# Changing an antibody Fv against a DUF1822 protein

The target was a DUF1822 domain-containing protein from Cyanophyceae.

Target sequence: MTVAQSAKPSSSNIAVTLKRLIDLLEEDETDEYGILQPSQSAFKLAMRFVVEAYEAMGDSFPRASASTDEKGGIRLTWSKLEPECEVRLVCPADAEQQAYLYHELGDTYAVEQNVTTSILVQWLEWLNQA

Starting Fv, numbered sequentially along each chain: VH: QVQLVQSGAEVKKPGASVKVSCKASGYTLTDNSTHWVRQAPGQGLEYMGWIKTDSGDTNYAQKFQGRVTMTRDTSISTVYMEVRRLRSDDTAVYYCATNADGSQVWGQGTLVTVSS VL: DIVMTQSPSSLSASVGDRVTITCRASQNIYNFLHWYQHEPGKAPKLLIYAASYLLGGVTSRFSGSGSGTDFTLTISTLQPEDFATYYCLQLFRWPYTFGGGTKVDIK

Folding the sequences together gives this model.
């Protein structure tokens, strides 16, 4: 592989996901609409899930979008357009609150309260089938 | 507790229209989709379509295109489903449903009877 | 539209029986299928999400299996509250479509 081609090499899904998470730390702390920068506990929790899921999935790990919610929690989102399905990991801003996972299929979704890495991986493998 | 309460039963003549309401309590509809399913007497369930309560975006099954309109009023946590140009085969129990806190919540059903 | 064919259309069973209901899709829908229970006079109830995921609050007597075109709902030990009509719903391609239903009656 040669970087000298000036072709933009594909970044790995893990590298893209990690960069998106780290980029949240470089926002201003707030704007007129709320909190932009995630809490330290949300960031640590999201990083742990991503690293552990990548360790389990390797190259099958899909890239996530990342955002901070109004309270400083982190949302990591994986989606497909056809079929309409989504997996969303929510890492709350409050260190005493547990992460949870949405998985949506068409007309409904379900929530895994107290999500583990193995549950996240299960649903990312499901999403990969779509 | 999350509940969906639908408007009461209706009797209509062919060619009329009906508008069924679906009011949420104990939860805000703005982040959810509301889905509509019906069941004609002696028949199975039939999926009609959905409305996203935050945007008002809708999607209707082809069978209902042009006759069904779904709307919402977020200020009162209510979704509406209207069927126009009613036919006798539109006689059914109509259900609304949404997702709240990882659970699927259904209205109690609204019987619409279309007869001459 | 994707056609969902359920069998049997009805069955009679006794409390304690193992009941198996099948659903066949007209094309590959992977595992993008739900199972619903519908008791007369009540709203439908979602039992199984994405072919095999048992929702919280649903008794473990229910299980779902299958992928592709062939799907099975199993009730391991039928109880009095399980007499109802069961429907599959595919969510792979719009419009979403139900199977014709399987009525489970008391023997």
């Amino acid at each position: 592989m040669t970087v000298a081609q000036s072709a933009k090499p594909s970044s790995s899904n893990i590298a893209v996901t990690l960069k998106r998470l780290i980029d949240l730390l470089e926002e201003d702390e707030t704007d007129e609409y709320g909190i932009l920068q995630p809490s330290q506990s949300a960031f640590k929790l999201a990083m742990r899930f991503v690293v552990e899921a990548y360790e389990a999935m390797g190259d099958s790990f899909p890239r996530a979008s990342a955002s901070t919610d109004e309270k400083g929690g982190i949302r990591l989102t994986w989606s497909k357009l056809e079929p309409e399905c989504e997996v969303r990991l929510v890492c709350p801003a409050d260190a005493e609150q547990q992460a949870y996972l949405y998985h949506e299929l068409g007309d409904t979704y379900a929530v895994e309260q107290n999500v583990t890495t193995s549950i996240l991986v299960q649903w990312l493998e499901w999403l990969n089938q779509a | 507790q999350v509940q969906l309460v639908q408007s009461g039963a209706e009797v209509k003549k062919p060619g009329a229209s009906v508008k069924v309401s679906c009011k949420a309590s104990g939860y805000t509809l703005t982040d959810n989709s509301t889905h509509w399913v019906r069941q004609a007497p002696g028949q199975g369930l039939e999926y009609m379509g959905w409305i996203k309560t935050d945007s008002g975006d809708t999607n209707y099954a082809q069978k209902f295109q042009g006759r069904v309109t779904m709307t919402r009023d977020t200020s009162i946590s209510t979704v509406y489903m209207e069927v126009r140009r009613l036919r006798s085969d539109d006689t059914a129990v109509y259900y609304c449903a949404t997702n709240a806190d990882g659970s699927q919540v259904w209205g109690q059903g609204t019987l619409v009877t279309v007869s001459s | 539209d994707i056609v969902m064919t359920q069998s049997p259309s009805s069955l009679s069973a006794s409390v304690g029986d193992r009941v198996t209901i099948t659903c066949r899709a007209s094309q590959n829908i992977y595992n993008f299928l739900h199972w619903y229970q519908h008791e007369p006079g009540k709203a439908p109830k979602l039992l199984i999400y994405a072919a095999s995921y048992l929702l919280g609050g649903v008794t473990s007597r229910f299980s779902g299996s299958g992928s592709g075109t062939d799907f099975t709902l199993t009730i391991s030990t039928l109880q009095p509250e399980d007499f109802a009509t069961y429907y599959c719903l595919q969510l792979f391609r719009w419009p979403y479509t139900f199977g014709g239903g399987t009525k489970v009656d008391i023997k």

All structures and binding effects described here were predicted, not measured.

## Mutant 1

Scoring VH p.Asn99His with p.Ala100Lys suggested essentially unchanged binding. In CDR-H3, VH Asn99 had hydrogen-bonded to the target's Thr108 and Asp107 backbone. Histidine instead bonded to the target's Tyr109 backbone and packed against all three residues, perhaps an even trade. VH Lys100 made no lasting contact, and the starting Fv remained the parent.

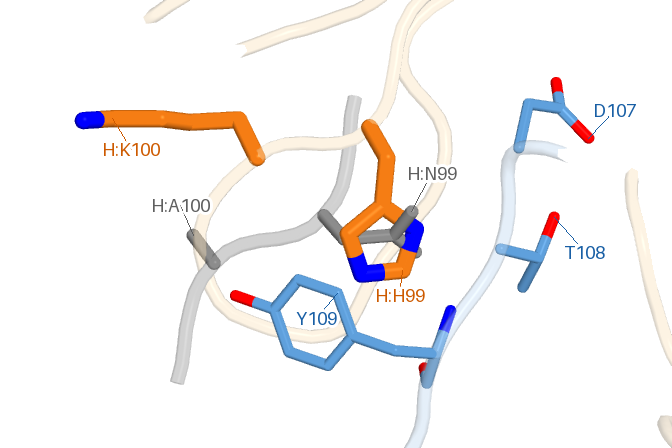
VH p.Asn99His and p.Ala100Lys, with old side chains gray, new ones orange, and target Asp107, Thr108 and Tyr109 blue. In every panel, a dashed line is a polar contact in that particular model; the text goes by what most predictions agree on, which may be fewer bonds.

## Mutant 2

VH p.His35Gln with VL p.Tyr49His and p.Leu91Lys sharply reduced predicted binding. No reliable complex emerged, so only the old contacts offered clues. Framework residue VL Tyr49 had hydrogen-bonded along the target's His103–Leu105 strand, which the shorter histidine might not reach. VL Lys91 brought charge where leucine had touched the target's hydrophobic Leu105, and VH His35 had rested against target Asp107.

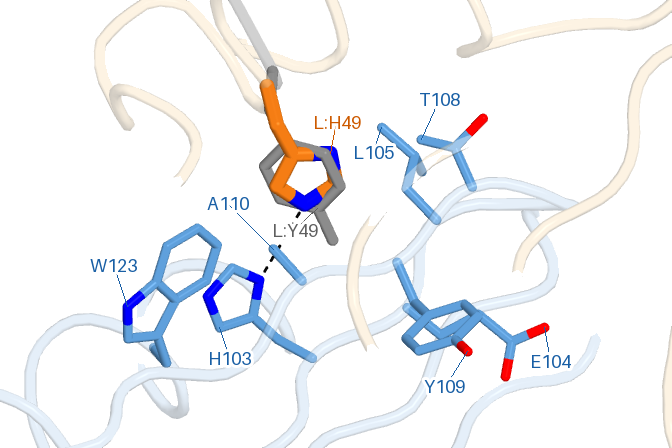
VL p.Tyr49His beside target His103, Leu105, Thr108 and Trp123.

## Mutant 3

With VL p.Phe32Val, p.Ala50Ser and p.Tyr53Phe introduced, predicted affinity fell steeply. The binding mode became uncertain. VL Phe32 had spanned target Pro83, Leu105, Trp126 and Ala130, probably too broad a patch for valine. VL Ser50 added polarity near the target's tryptophans, while VL Phe53 lacked the hydroxyl that had bonded to target Glu112.

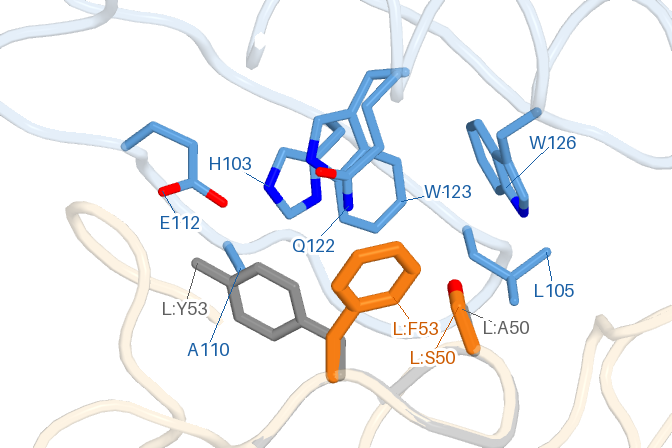
VL p.Tyr53Phe and p.Ala50Ser, overlaid on the parent's pose, near target Glu112, Trp123 and Trp126.

## Mutant 4

Scoring VL p.Tyr30Gly with p.Phe92Tyr suggested better binding. In CDR-L3, VL Tyr92 kept phenylalanine's contact with target Pro83 and also reached Ala130. VL position 30 only grazed target Gln129 before and after, but glycine may have let CDR-L1 relax: VL Asn31 traded its hydrogen bond to target Trp126 for packing, and its backbone bonded to Gln129. VH Ser33 also gained a bond to target Asp107. This mutant became the parent.

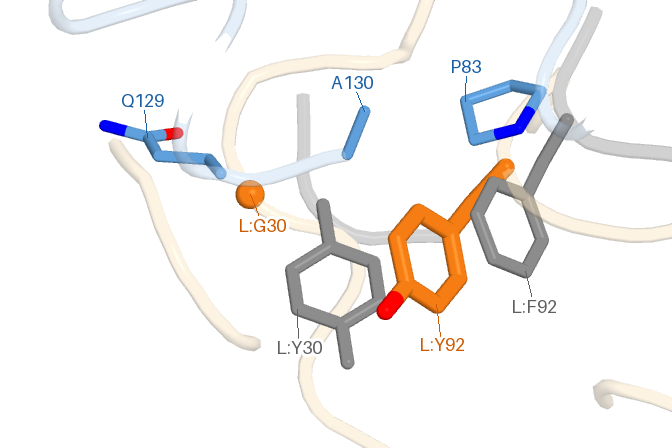
VL p.Phe92Tyr and p.Tyr30Gly with target Pro83, Gln129 and Ala130.

## Mutant 5

VL p.His34Arg, p.Tyr49Phe and p.Leu91Ile greatly weakened modelled binding, leaving no dependable pose. VL His34 and Leu91 had both packed against target Leu105, where a long, charged arginine or a differently branched isoleucine might fit poorly. VL Phe49 kept the ring but lost the hydroxyl available to the target's strand.

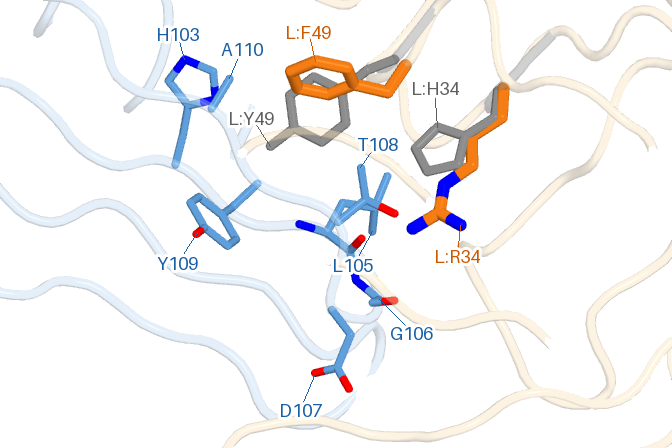
VL p.Tyr49Phe and p.His34Arg, superimposed on the parent's pose, near target His103, Leu105 and Thr108.

## Mutant 6

With VH p.Asn32Lys, p.His35Tyr and p.Lys52Glu, computed affinity dropped sharply. The Fv could not be placed reliably. In CDR-H2, VH Lys52 had formed a salt bridge with target Glu84, so reversing its charge plausibly created repulsion. VH Asn32 and His35 had only brushed target Asp107, though their larger replacements may have crowded it.

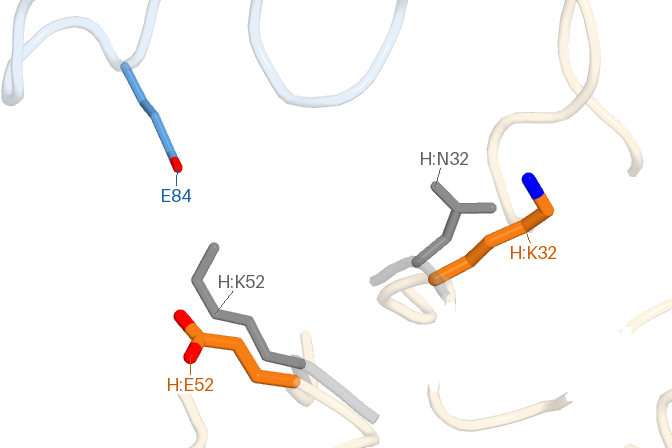
VH p.Asn32Lys and p.Lys52Glu, overlaid on the parent's pose, with target Glu84.

## Mutant 7

Scoring VH p.Asn99Lys with VL p.Tyr49Ala and p.Tyr92Phe suggested far poorer binding. No convincing complex formed. VL Ala49 lacked the ring that had lain against the target's strand and Trp123, and VH Lys99 replaced a compact hydrogen-bonding partner of the target's Asp107 backbone. VL Phe92 merely restored the starting residue, making it a less likely cause.

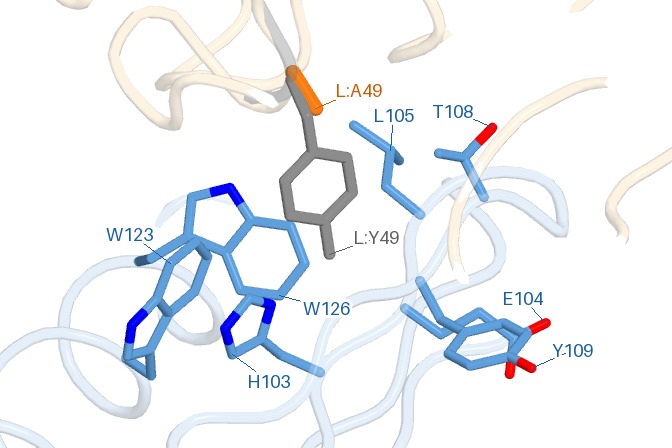
VL p.Tyr49Ala, superimposed on the parent's pose, near target His103, Leu105 and Trp123.

## Mutant 8

VH p.Asn99Val with VL p.His34Arg and p.Tyr49Ala markedly reduced predicted binding, and the pose was unresolved. The valine side chain could not replace VH Asn99's hydrogen bond to the target's Asp107 backbone. Both VL changes altered residues that had covered target Leu105, and each had already appeared in a much weaker mutant, though never alone.

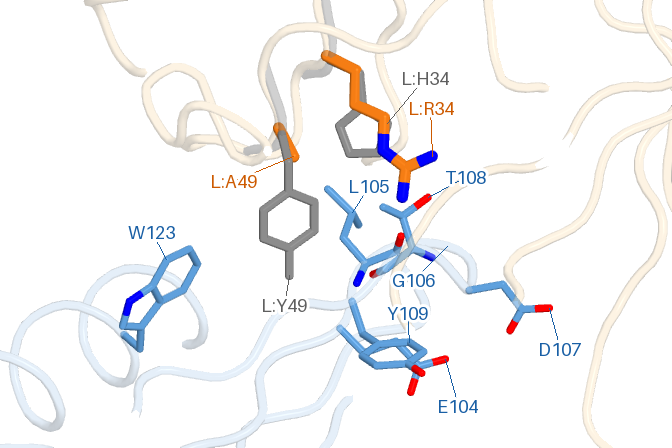
VL p.Tyr49Ala and p.His34Arg, overlaid on the parent's pose, near target Leu105, Asp107 and Thr108.

## Mutant 9

With VH p.Thr53Pro and VL p.Gly30Lys and p.Leu91Gly introduced, expected affinity fell heavily. No trustworthy pose remained. VL Gly91 removed a side chain that had met target Leu105, possibly leaving a cavity. VH Thr53 had made no stable contact and VL Gly30 hardly any, so contacts could not explain their contribution.

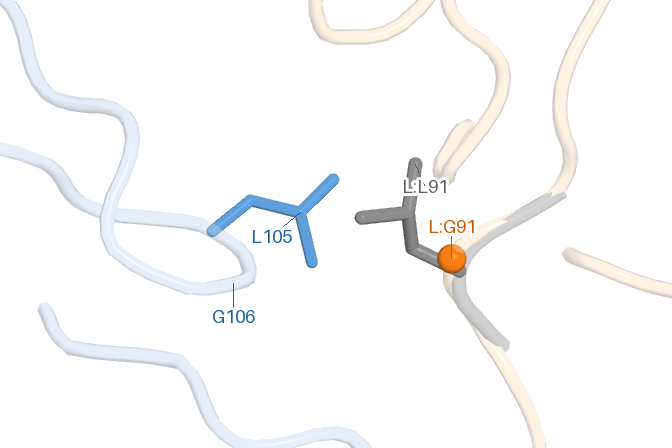
VL p.Leu91Gly, superimposed on the parent's pose, beside target Leu105 and Gly106.

## Mutant 10

Scoring VH p.Asn99Ser and p.Gly102Gln with VL p.Asn31Thr suggested much better binding. VH Gly102 had offered only a backbone bond to target Tyr109; glutamine packed along Tyr109, Ala110 and Val111 and bonded to the Val111 backbone. The small VH Ser99 kept the bond to the target's Asp107 backbone and added bonds to Thr108.

In CDR-L1, VL Thr31 retained the backbone bond to target Gln129, while its hydroxyl bonded to Trp126 and Gln129 in the target's helix. Better polar pairing along both strand and helix probably helped, although no change was isolated. This mutant became the parent.

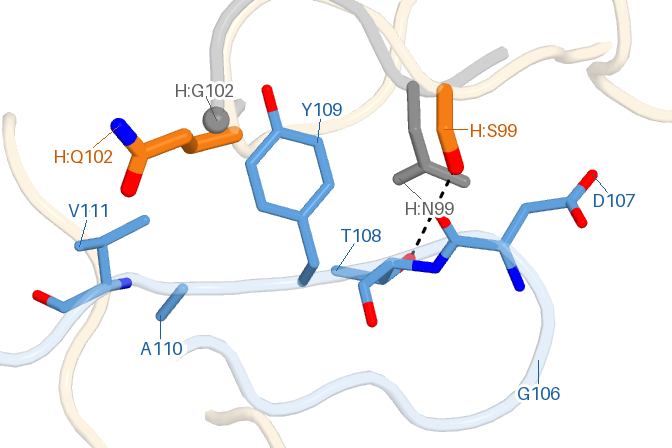
VH p.Asn99Ser and p.Gly102Gln along target Asp107 through Val111.

## Mutant 11

VH p.Ser33Pro with VL p.Tyr53Phe and p.Tyr92Arg reduced predicted binding. Proline, lacking both hydroxyl and backbone NH, replaced VH Ser33's hydrogen bonds to target Asp107 with packing. VL Phe53 kept its packing but lost the bond to target Glu112. VL Arg92 gave up target Ala130 and bonded to the Glu82 backbone, which VL Arg93 released. Lost hydrogen bonds may have outweighed new ones. The pose survived, suggesting that VL Phe53 alone had not undone mutant 3.

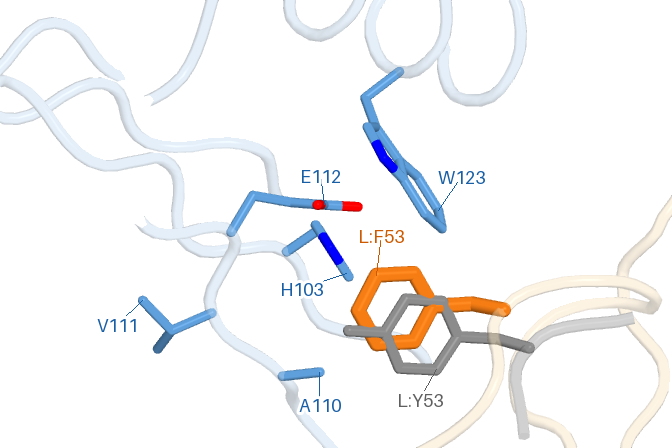
VL p.Tyr53Phe with target His103, Ala110, Glu112 and Trp123.

## Mutant 12

With VH p.Ser33Val and VL p.Tyr49Ala and p.Arg93Pro, modelled affinity declined steeply. The complex was poorly defined. Besides losing the VL Tyr49 ring, this mutant lacked the VH Ser33 hydroxyl that had bonded to target Asp107 and the VL Arg93 side chain that had reached the target's Glu82 backbone.

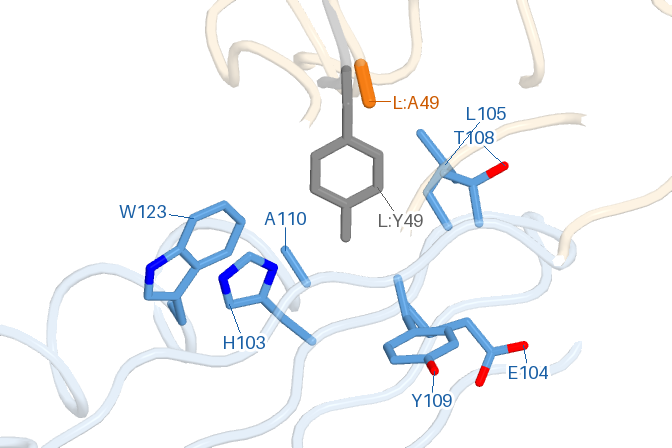
VL p.Tyr49Ala, overlaid on the parent's pose, near target His103, Leu105, Thr108 and Trp123.

## Mutant 13

Scoring VH p.Ser33Met with VL p.Gly30Asp and p.Arg93Tyr suggested far weaker binding, without a credible pose. VH Met33 put a long, nonpolar side chain where serine had bonded to target Asp107. VL Tyr93 removed a positive charge beside target Glu82, and VL Asp30, near target Gln129, added a negative one, perhaps unwelcome on this acidic surface.

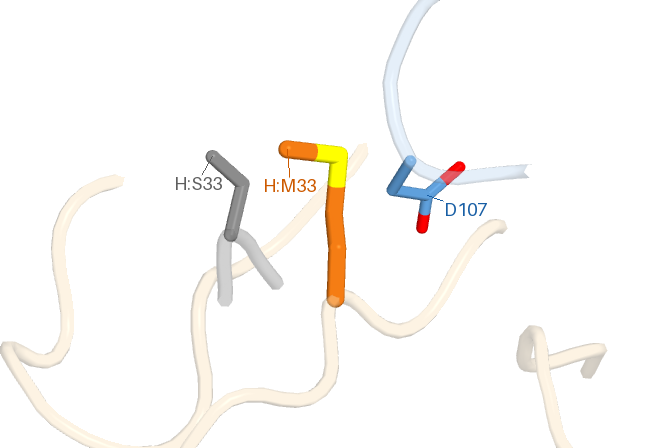
VH p.Ser33Met beside target Asp107.

## Mutant 14

VH p.Lys52Val with VL p.Phe32Tyr and p.Tyr49Phe strongly reduced computed binding. No pose was well supported. VH Val52 could not form the salt bridge to target Glu84. The VL changes added a hydroxyl at position 32, against the target's largely hydrophobic patch around Leu105 and Trp126, and removed one at position 49, where hydrogen bonds had formed.

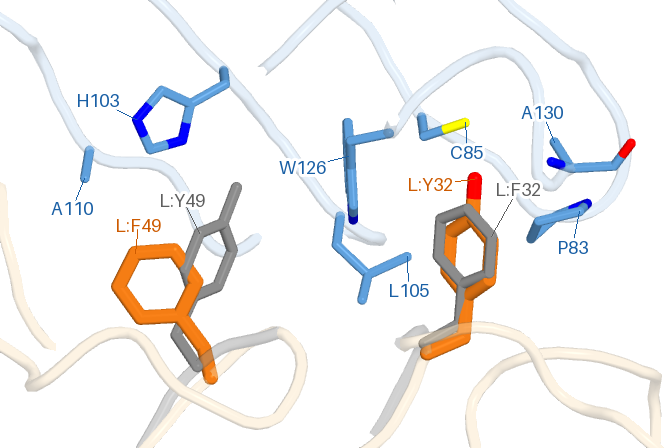
VL p.Phe32Tyr and p.Tyr49Phe, superimposed on the parent's pose, near target Pro83, His103, Leu105 and Trp126.

## Mutant 15

With VL p.Gly30Ser, p.Phe32Leu and p.Leu91Ser introduced, predicted affinity fell sharply and the pose became unreliable. VL Phe32 and Leu91 had both covered target Leu105, so shrinking them together probably left it poorly packed. VL Gly30 had only skimmed target Gln129, giving little clue to serine's effect there.

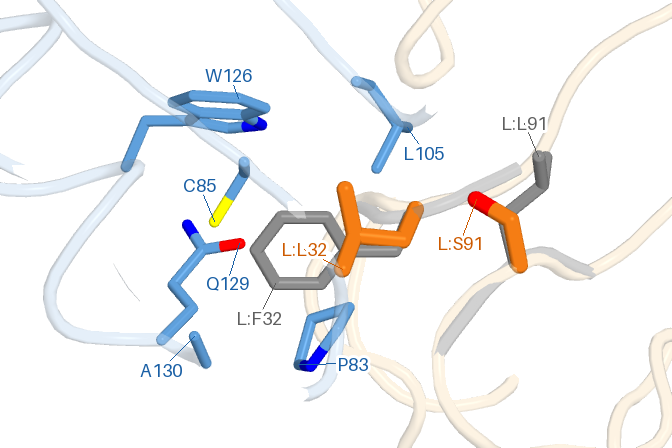
VL p.Phe32Leu and p.Leu91Ser, overlaid on the parent's pose, near target Pro83, Leu105 and Trp126.

## Mutant 16

Scoring VH p.Ala100Val and p.Asp101Asn with VL p.Ser52Asn suggested better binding. None of the replaced residues had held a steady contact. VH Val100 now lightly touched target Tyr109, and the VH Asn101 backbone bonded to it, while VL Asn52 stayed out of contact. Removing a negative charge near an acidic target may also have helped. This mutant became the parent.

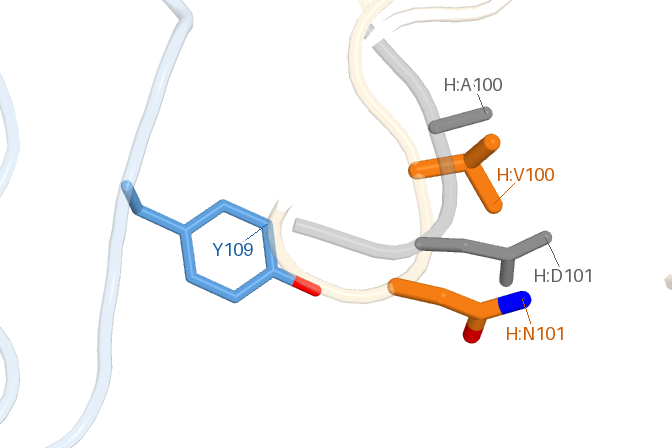
VH p.Asp101Asn and p.Ala100Val beside target Tyr109.

## Mutant 17

VH p.Ser33Phe with VL p.Tyr53Thr and p.Tyr96Asn greatly reduced expected binding, leaving the pose in doubt. Phenylalanine may have crowded target Asp107, to which the VH Ser33 backbone had bonded. VL Thr53 lacked the ring that had packed against target His103, Ala110, Glu112 and Trp123. VL Tyr96 had made only marginal contact with target Glu84.

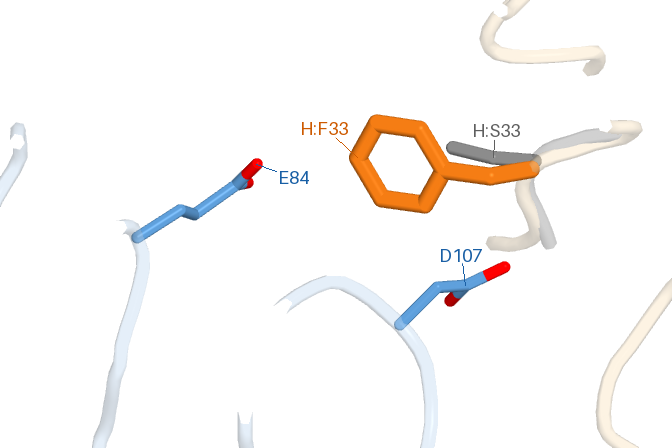
VH p.Ser33Phe, superimposed on the parent's pose, with target Glu84 and Asp107.

## The resulting Fv

Mutant 16 was the best overall, with a confidently modelled interface and far better predicted binding than the starting Fv. It carried VH p.Asn99Ser, p.Ala100Val, p.Asp101Asn and p.Gly102Gln, plus VL p.Tyr30Gly, p.Asn31Thr, p.Ser52Asn and p.Phe92Tyr.

Final sequence: VH: QVQLVQSGAEVKKPGASVKVSCKASGYTLTDNSTHWVRQAPGQGLEYMGWIKTDSGDTNYAQKFQGRVTMTRDTSISTVYMEVRRLRSDDTAVYYCATSVNQSQVWGQGTLVTVSS VL: DIVMTQSPSSLSASVGDRVTITCRASQNIGTFLHWYQHEPGKAPKLLIYAANYLLGGVTSRFSGSGSGTDFTLTISTLQPEDFATYYCLQLYRWPYTFGGGTKVDIK

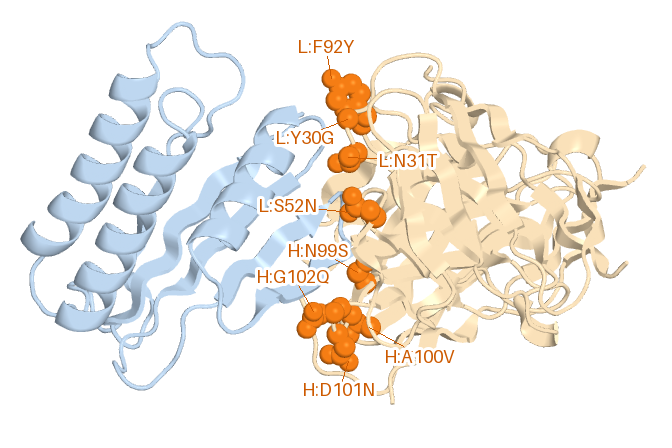
The final complex, with the target pale blue, the Fv pale orange and side chains differing from the start as orange spheres.

## What the target wanted

Because changes always came in groups, preferences at single positions remained inferences. The predictions favored retaining VL Phe32, His34, Tyr49 and Leu91 around target Leu105, with VL Tyr49 also hydrogen-bonding along the strand and VL Tyr53 reaching target Glu112 and Trp123. They favored small hydroxyl side chains, VH Ser33 and Ser99, at target Asp107 and Thr108, and neutral polar residues, VH Asn101 and Gln102, along target Tyr109–Val111. VL Thr31 suited the target's helix, VL Tyr92 met target Pro83, and positive VH Lys52 and VL Arg93 complemented target Glu84 and Glu82.

The predictions argued against replacing VL Tyr49, shrinking or charging the residues around target Leu105, putting nonpolar side chains at VH position 33, and removing the positive charges facing the target's acidic loop.